Designing a nanobody against a Streptomyces BON domain-containing protein

The target, a BON domain-containing protein from Streptomyces: MPEGMLQGIVSRADLLKVFLRPDEDIEEEVRRTVVAYLFPAFSHAIHVNVHEGVVTLRGHVRDTSLVSVAVRLVRAVEGVVDVEPHLTGESTPPTSPESM

The starting nanobody, numbered sequentially along its chain: QVQLQESGGGLVQPGGSLRLSCAASGSPVSDLILGWYRQAPGKQREQVATIYPSGSIYYADSVKGRFTISRDNAKNTVYLQMNSLKPEDTAVYYCNALDPNDESAPFPSWGQGTQVTVSS

This is the structural model for those sequences.
């Protein structure tokens, strides 16, 4: 019933949210431009979660040397605040290059 | 930043062959993640093939066994050999490149594209 708090105040946090890129747009760009690019064989098995600009990558990859590249590419996507990588290698022994 | 120039597109009959070239400058191709993509009218751009500095190669299922990506370090050029071409291969083909060790270039560079048309 008392609506005065909503009528008279737009918080600065609300205004800052207007300038933030939607998480869904960040997620789609990360999936398309980073995950599919670096890990095409695993793109459907890598989960991308974005919450208020914090990107979490979770799953298994064959070439763990590309994880640091993934973090740098994600960090460069507009609107990304931070990146939390949880990408682990397969237990298959590396003996030769494989398709990704 | 890496700069890329594609060539070798054209009109070819079904069952024919073409070789696309992508000349790179700014970094040795042996250091780059190099890819070929294609976009048909009204469709999204799709990955065709990628070669990584390790020598690992990815092919889309639709082109496996028909297309071959390769690189020539002396000419600083990446190639896409396309055999047994089908009408569904008709598209603009783009190469791209990323230096995984150049933190100042956080996005792949793209060429301008070359048209491939497979038609009788």
């Amino acid at each position: 019933m008392p609506e005065g708090m909503l009528q008279g105040i737009v918080s600065r946090a609300d205004l800052l949210k207007v300038f933030l890129r939607p998480d869904e747009d960040i997620e789609e760009e990360v999936r398309r431009t980073v995950v599919a690019y670096l890990f095409p064989a695993f793109s459907h098995a890598i989960h991308v979660n974005v919450h208020e600009g914090v990107v979490t990558l979770r799953g298994h990859v064959r070439d763990t040397s590309l994880v640091s590249v993934a973090v740098r590419l994600v960090r460069a996507v507009e609107g990304v605040v931070d990146v939390e990588p949880h990408l682990t290698g397969e237990s298959t022994p590396p003996t030769s290059p494989e398709s990704m | 930043q890496v700069q890329l120039q594609e060539s070798g597109g054209g009109l070819v009959q079904p069952g024919g062959s073409l070789r696309l070239s992508c000349a790179a400058s700014g970094s040795p191709v042996s250091d780059l993640i190099l890819g070929w993509y294609r976009q048909a009218p009204g469709k999204q751009r799709e990955q065709v093939a990628t070669i990584y500095p390790s020598g690992s190669i990815y092919y889309a299922d639709s082109v496996k066994g028909r297309f071959t990506i390769s690189r020539d370090n002396a000419k600083n050029t990446v190639y896409l050999q396309m055999n047994s071409l089908k009408p569904e291969d008709t598209a603009v083909y783009y190469c791209n490149a990323l230096d995984p060790n150049d933190e100042s270039a956080p996005f792949p560079s793209w060429g301008q594209g070359t048209q491939v048309t497979v038609s009788s």

Every structure and binding outcome here comes from prediction, and nothing was measured.

The first step, N96A, was predicted to destabilize the complex severely. The nanobody's Asn96, at the base of the CDR3 loop, had only grazed the target's Tyr37, yet with alanine there the binder could not be placed reliably. So light a contact does not explain the loss, and the asparagine may instead have supported the loop's shape.

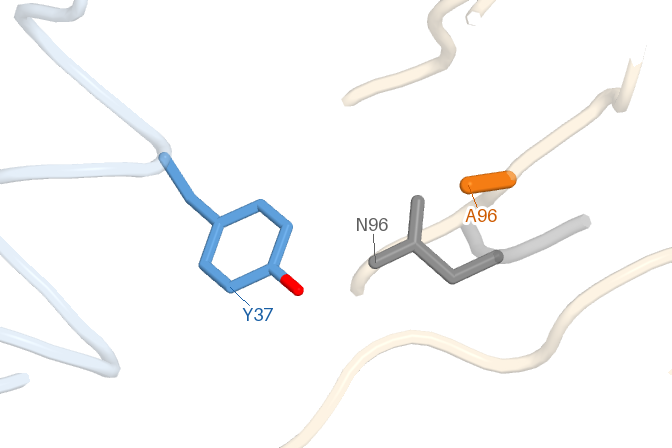
N96A beside the target's Tyr37, with the old side chain in gray, the new one in orange and target residues in blue. These views use one predicted model apiece and draw its polar contacts as dashes; the text goes by what most predictions agree on, which may be fewer bonds.

P108G, toward the other end of CDR3, was also far inferior by the score. Pro108 had rested against the target's Tyr37, and the glycine variant had no dependable binding position. Glycine both removes the ring and frees the backbone, and either could have been costly.

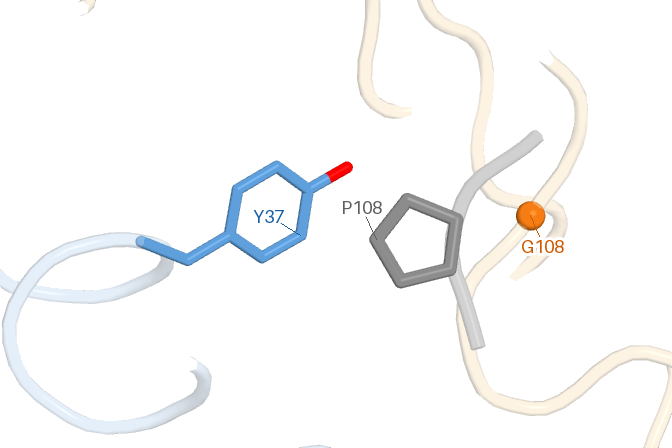
P108G and the target's Tyr37.

P100Y was predicted to weaken binding. Tyrosine kept the hydrogen bond from this position's backbone to the target's Arg72 and added contact with the target's Val69. Elsewhere, however, Ile33 in the nanobody's CDR1 lost its contact with Tyr37, suggesting that the larger ring shifted the fit. The starting sequence remained the working design.

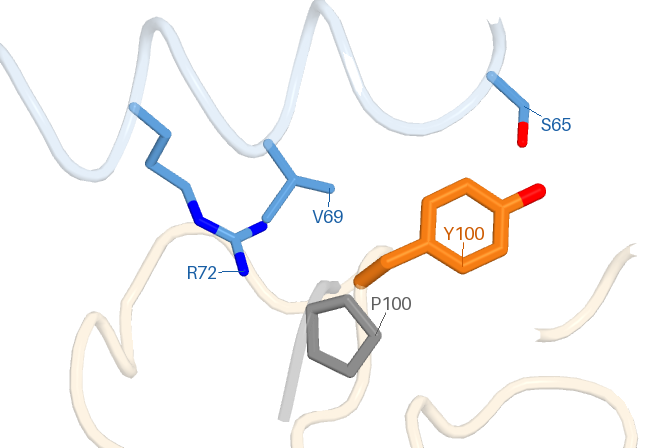
P100Y with the target's Ser65, Val69 and Arg72.

The mutation F107R was predicted to strengthen binding greatly, and it entered the working design. Phe107 had lain against the target's Ala76, whereas arginine only brushed Ala76 and Leu73. Nearby, the backbone of the nanobody's Ala105 gained a hydrogen bond to Arg72. The benefit may therefore have come from how CDR3 settled around Arg72 once the bulky ring was gone.

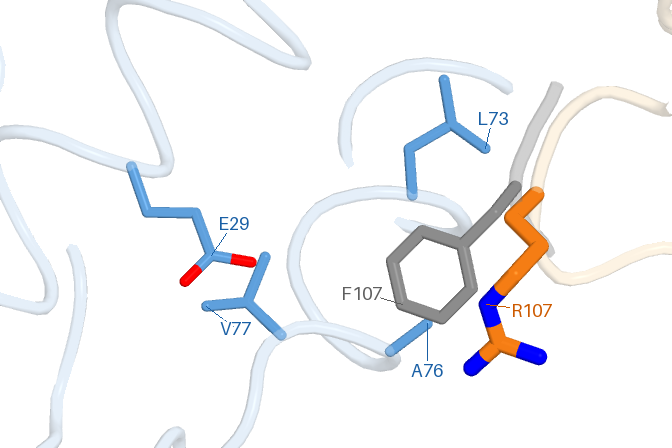
F107R with the target's Glu29, Leu73, Ala76 and Val77.

Reversing the new charge with R107E gave a design inferior by the score. Glutamate kept a faint touch on the target's Leu73 but no longer reached Ala76. The target is acidic overall, so a positive side chain may suit it better, although Arg107 had shown no salt bridge.

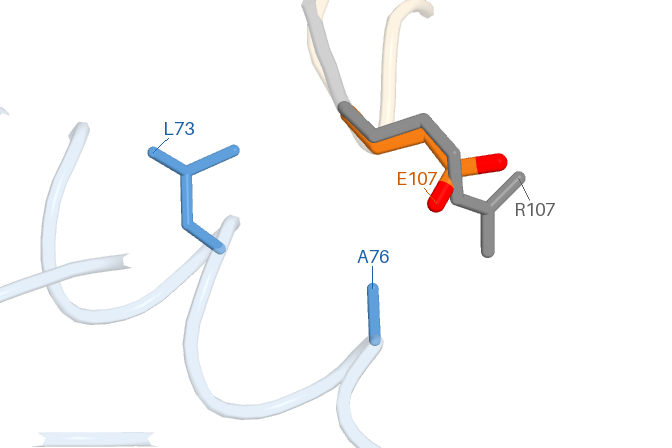
R107E with the target's Leu73 and Ala76.

L98D was predicted to destabilize the complex badly. Leu98 in CDR3 had nestled against the target's Tyr37 and Leu73, and with aspartate the binding arrangement became uncertain. Burying a carboxylate against such a nonpolar surface means stripping away its water with little in return, a likely reason for the loss.

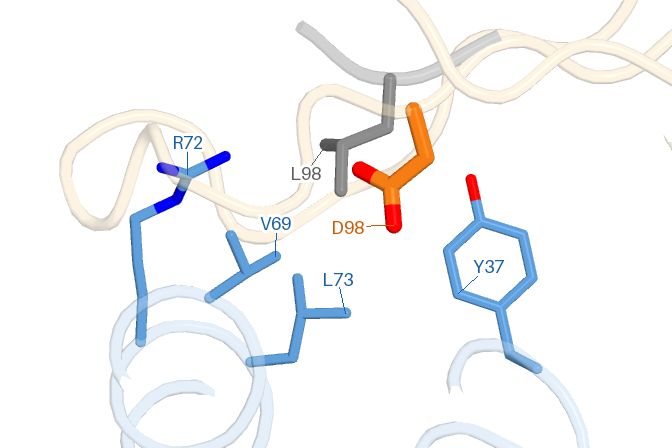
L98D, laid onto the earlier design's pose, with the target's Tyr37, Val69, Arg72 and Leu73.

Next door, D99Q weakened predicted binding. Both aspartate and glutamine hydrogen-bonded to the target's Arg72 through the backbone, so the contacts do not account for the difference. The short acidic side chain may have helped organize the loop.

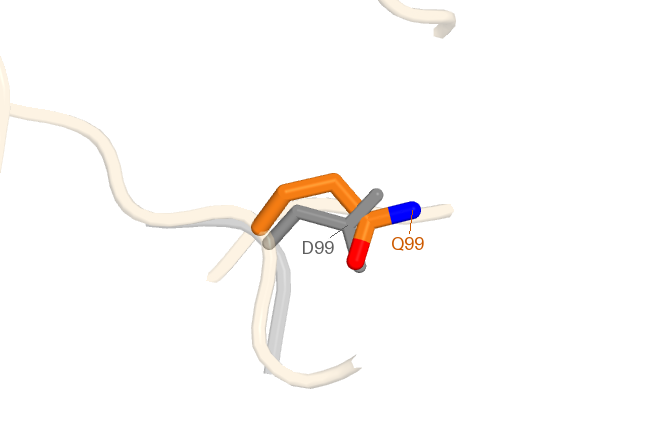
D99Q, with no target residue close enough to be drawn.

P108E was inferior to the working design by the score. Proline's snug contact with the target's Tyr37 gave way to glancing contacts with Tyr37 and Leu73. Together with the glycine result, this suggests that the position benefits from a compact, rigid ring lying against the tyrosine.

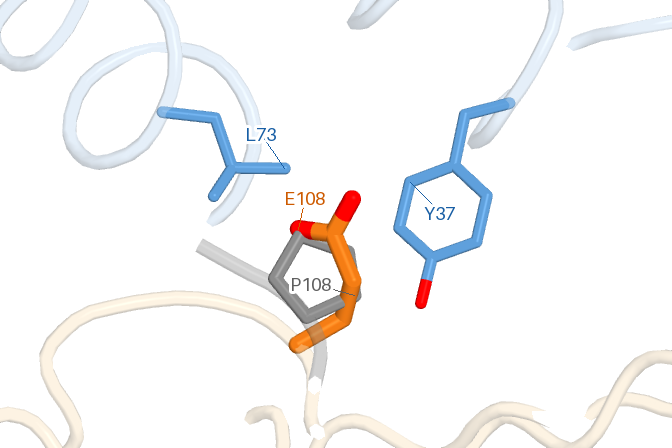
P108E with the target's Tyr37 and Leu73.

With E103P, the complex was predicted to be less stable. In the working design Glu103 only skimmed the target's Arg72, and proline did the same. The contacts leave this unexplained, though proline removes a negative charge near the arginine and restricts the backbone.

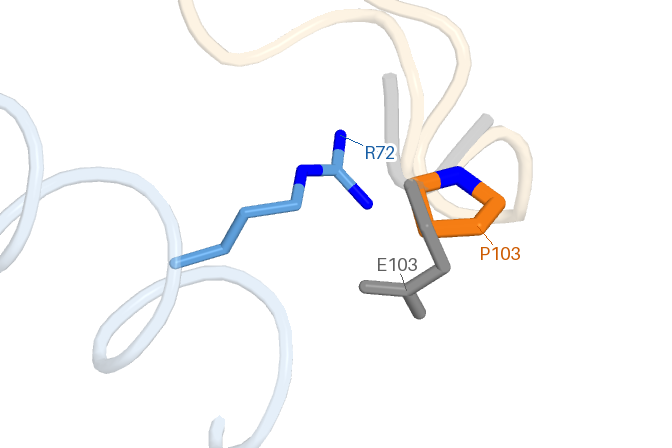
E103P and the target's Arg72.

R107W was predicted to weaken binding. Tryptophan made fuller contact than arginine had, leaning on the target's Ala76 and Val77, and the nanobody's Glu103 settled against Arg72. But the hydrogen bond from the Ala105 backbone to Arg72 disappeared. That bond had also been absent with phenylalanine, so an aromatic ring here seems to gain its packing at the expense of the loop's hydrogen bonding.

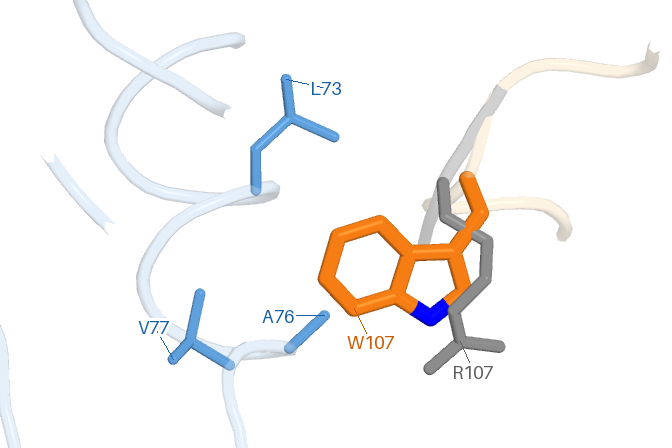
R107W with the target's Leu73, Ala76 and Val77.

A smaller, neutral replacement, R107N, also proved inferior by the score. Asparagine brushed the target's Leu73 and Ala76 just as arginine had, and Glu103 again moved against Arg72, but the backbones of the nanobody's Asp102 and Ala105 lost their hydrogen bonds to Arg72. Simply lacking a ring was thus not enough. Arginine's length, its charge or both probably mattered, and it stayed in the working design.

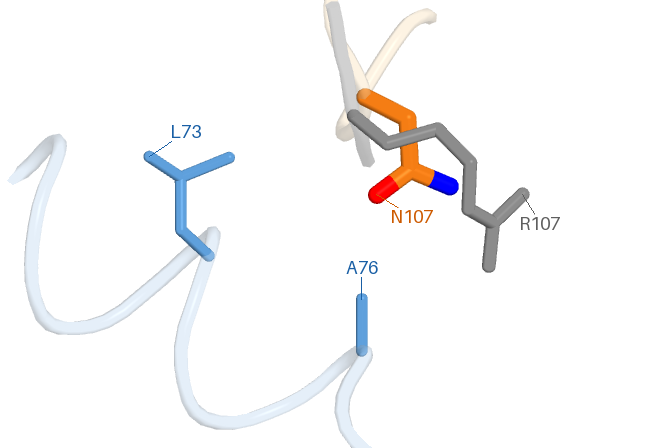
R107N with the target's Leu73 and Ala76.

D102E lengthened an acidic side chain by a single carbon and was predicted to destabilize the complex. The backbone hydrogen bond to the target's Arg72 survived, leaving no clear explanation in the contacts. As at position 99, aspartate may simply suit the turn of the loop better.

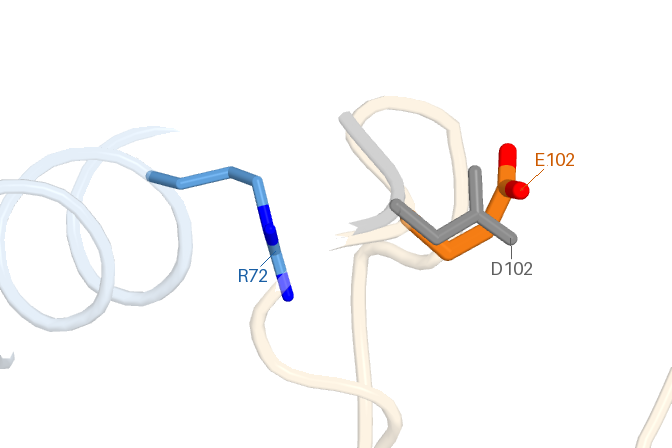
D102E and the target's Arg72.

P106N was superior by the score and joined F107R in the working design. Pro106 had made only light contact with the target's Arg72, Leu73 and Ala76, while asparagine sat firmly against Ala76. Releasing proline's backbone constraint may have let this part of CDR3 lie closer to the target helix, where alanine's small side chain leaves room.

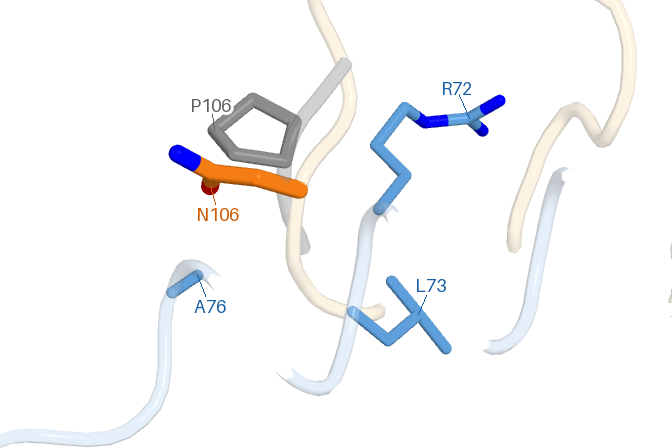
P106N with the target's Arg72, Leu73 and Ala76.

The step to L98Y sharply weakened predicted binding. Tyrosine kept leucine's contacts with the target's Tyr37 and Leu73, reached Val69 and made its own hydrogen bond to Arg72. Meanwhile, the backbones of the nanobody's Asp99 and Asp102 lost their hydrogen bonds to that arginine. The larger side chain apparently disturbed an arrangement worth more than its new contacts.

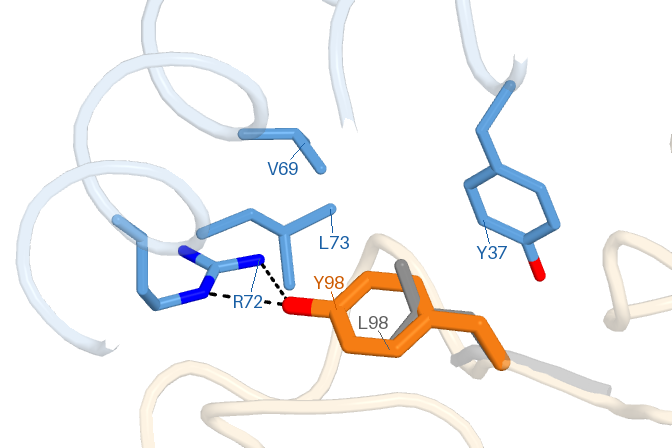
L98Y with the target's Tyr37, Val69, Arg72 and Leu73.

L98E was far inferior by the score. Where leucine had fitted against the target's Tyr37 and Leu73, glutamate left the nanobody without a trustworthy placement. The extra length over aspartate did not help, consistent with a nonpolar patch that tolerates negative charge poorly.

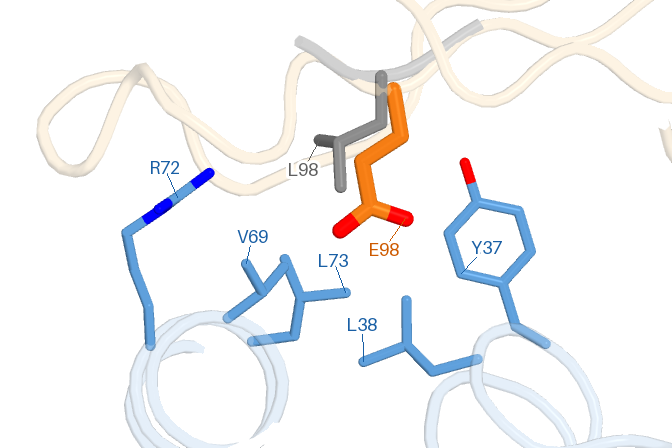
L98E, laid onto the earlier design's pose, with the target's Tyr37, Leu38, Val69, Arg72 and Leu73.

L98F was predicted to destabilize the complex strongly. Phenylalanine added the target's Val69 to leucine's contacts with Tyr37 and Leu73, but the hydrogen bond from the Asp99 backbone to Arg72 was lost. Since phenylalanine has no hydroxyl, the trouble with both aromatic residues probably lay in the size and shape of the ring.

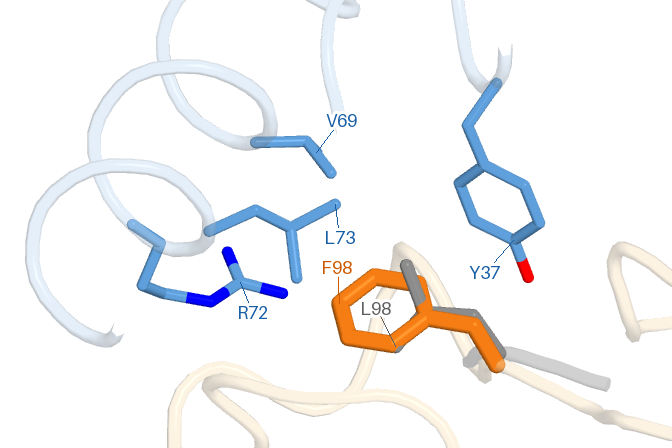
L98F with the target's Tyr37, Val69, Arg72 and Leu73.

The best design overall carried F107R and P106N. It was far superior to the start by the score, and its interface was predicted with confidence.

Its sequence: QVQLQESGGGLVQPGGSLRLSCAASGSPVSDLILGWYRQAPGKQREQVATIYPSGSIYYADSVKGRFTISRDNAKNTVYLQMNSLKPEDTAVYYCNALDPNDESANRPSWGQGTQVTVSS

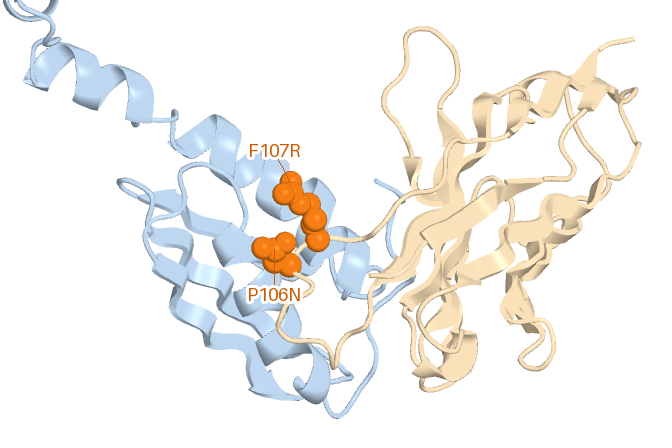
The final complex, with the target in pale blue, the nanobody in pale orange and the side chains that differ from the start as orange spheres.

On this target, the predictions favored a close nonpolar fit around the helical residues Tyr37 and Leu73. The nanobody's Leu98 met both, with Ile33 and Pro108 also against Tyr37. Position 98 did best with a medium-sized aliphatic side chain, and position 108 with proline. In CDR2, Tyr52 hydrogen-bonded to the target's Tyr37 backbone and lay against Leu38 and Pro40, while Tyr58 also met Pro40, though neither these tyrosines nor Ile33 was varied.

The other focus was the target's Arg72, held by the backbones of the nanobody's Asp99, Pro100, Asp102 and Ala105. The predictions favored keeping the residues that probably shape this loop, including Asn96, both aspartates, Pro100 and Glu103, and placing asparagine at 106 against the target's Ala76 with arginine beside it at 107. They disfavored acids or aromatic rings at 98, glycine or glutamate at 108, and larger side chains whose extra contact came at the cost of the packing around Tyr37 or the hydrogen bonds to Arg72.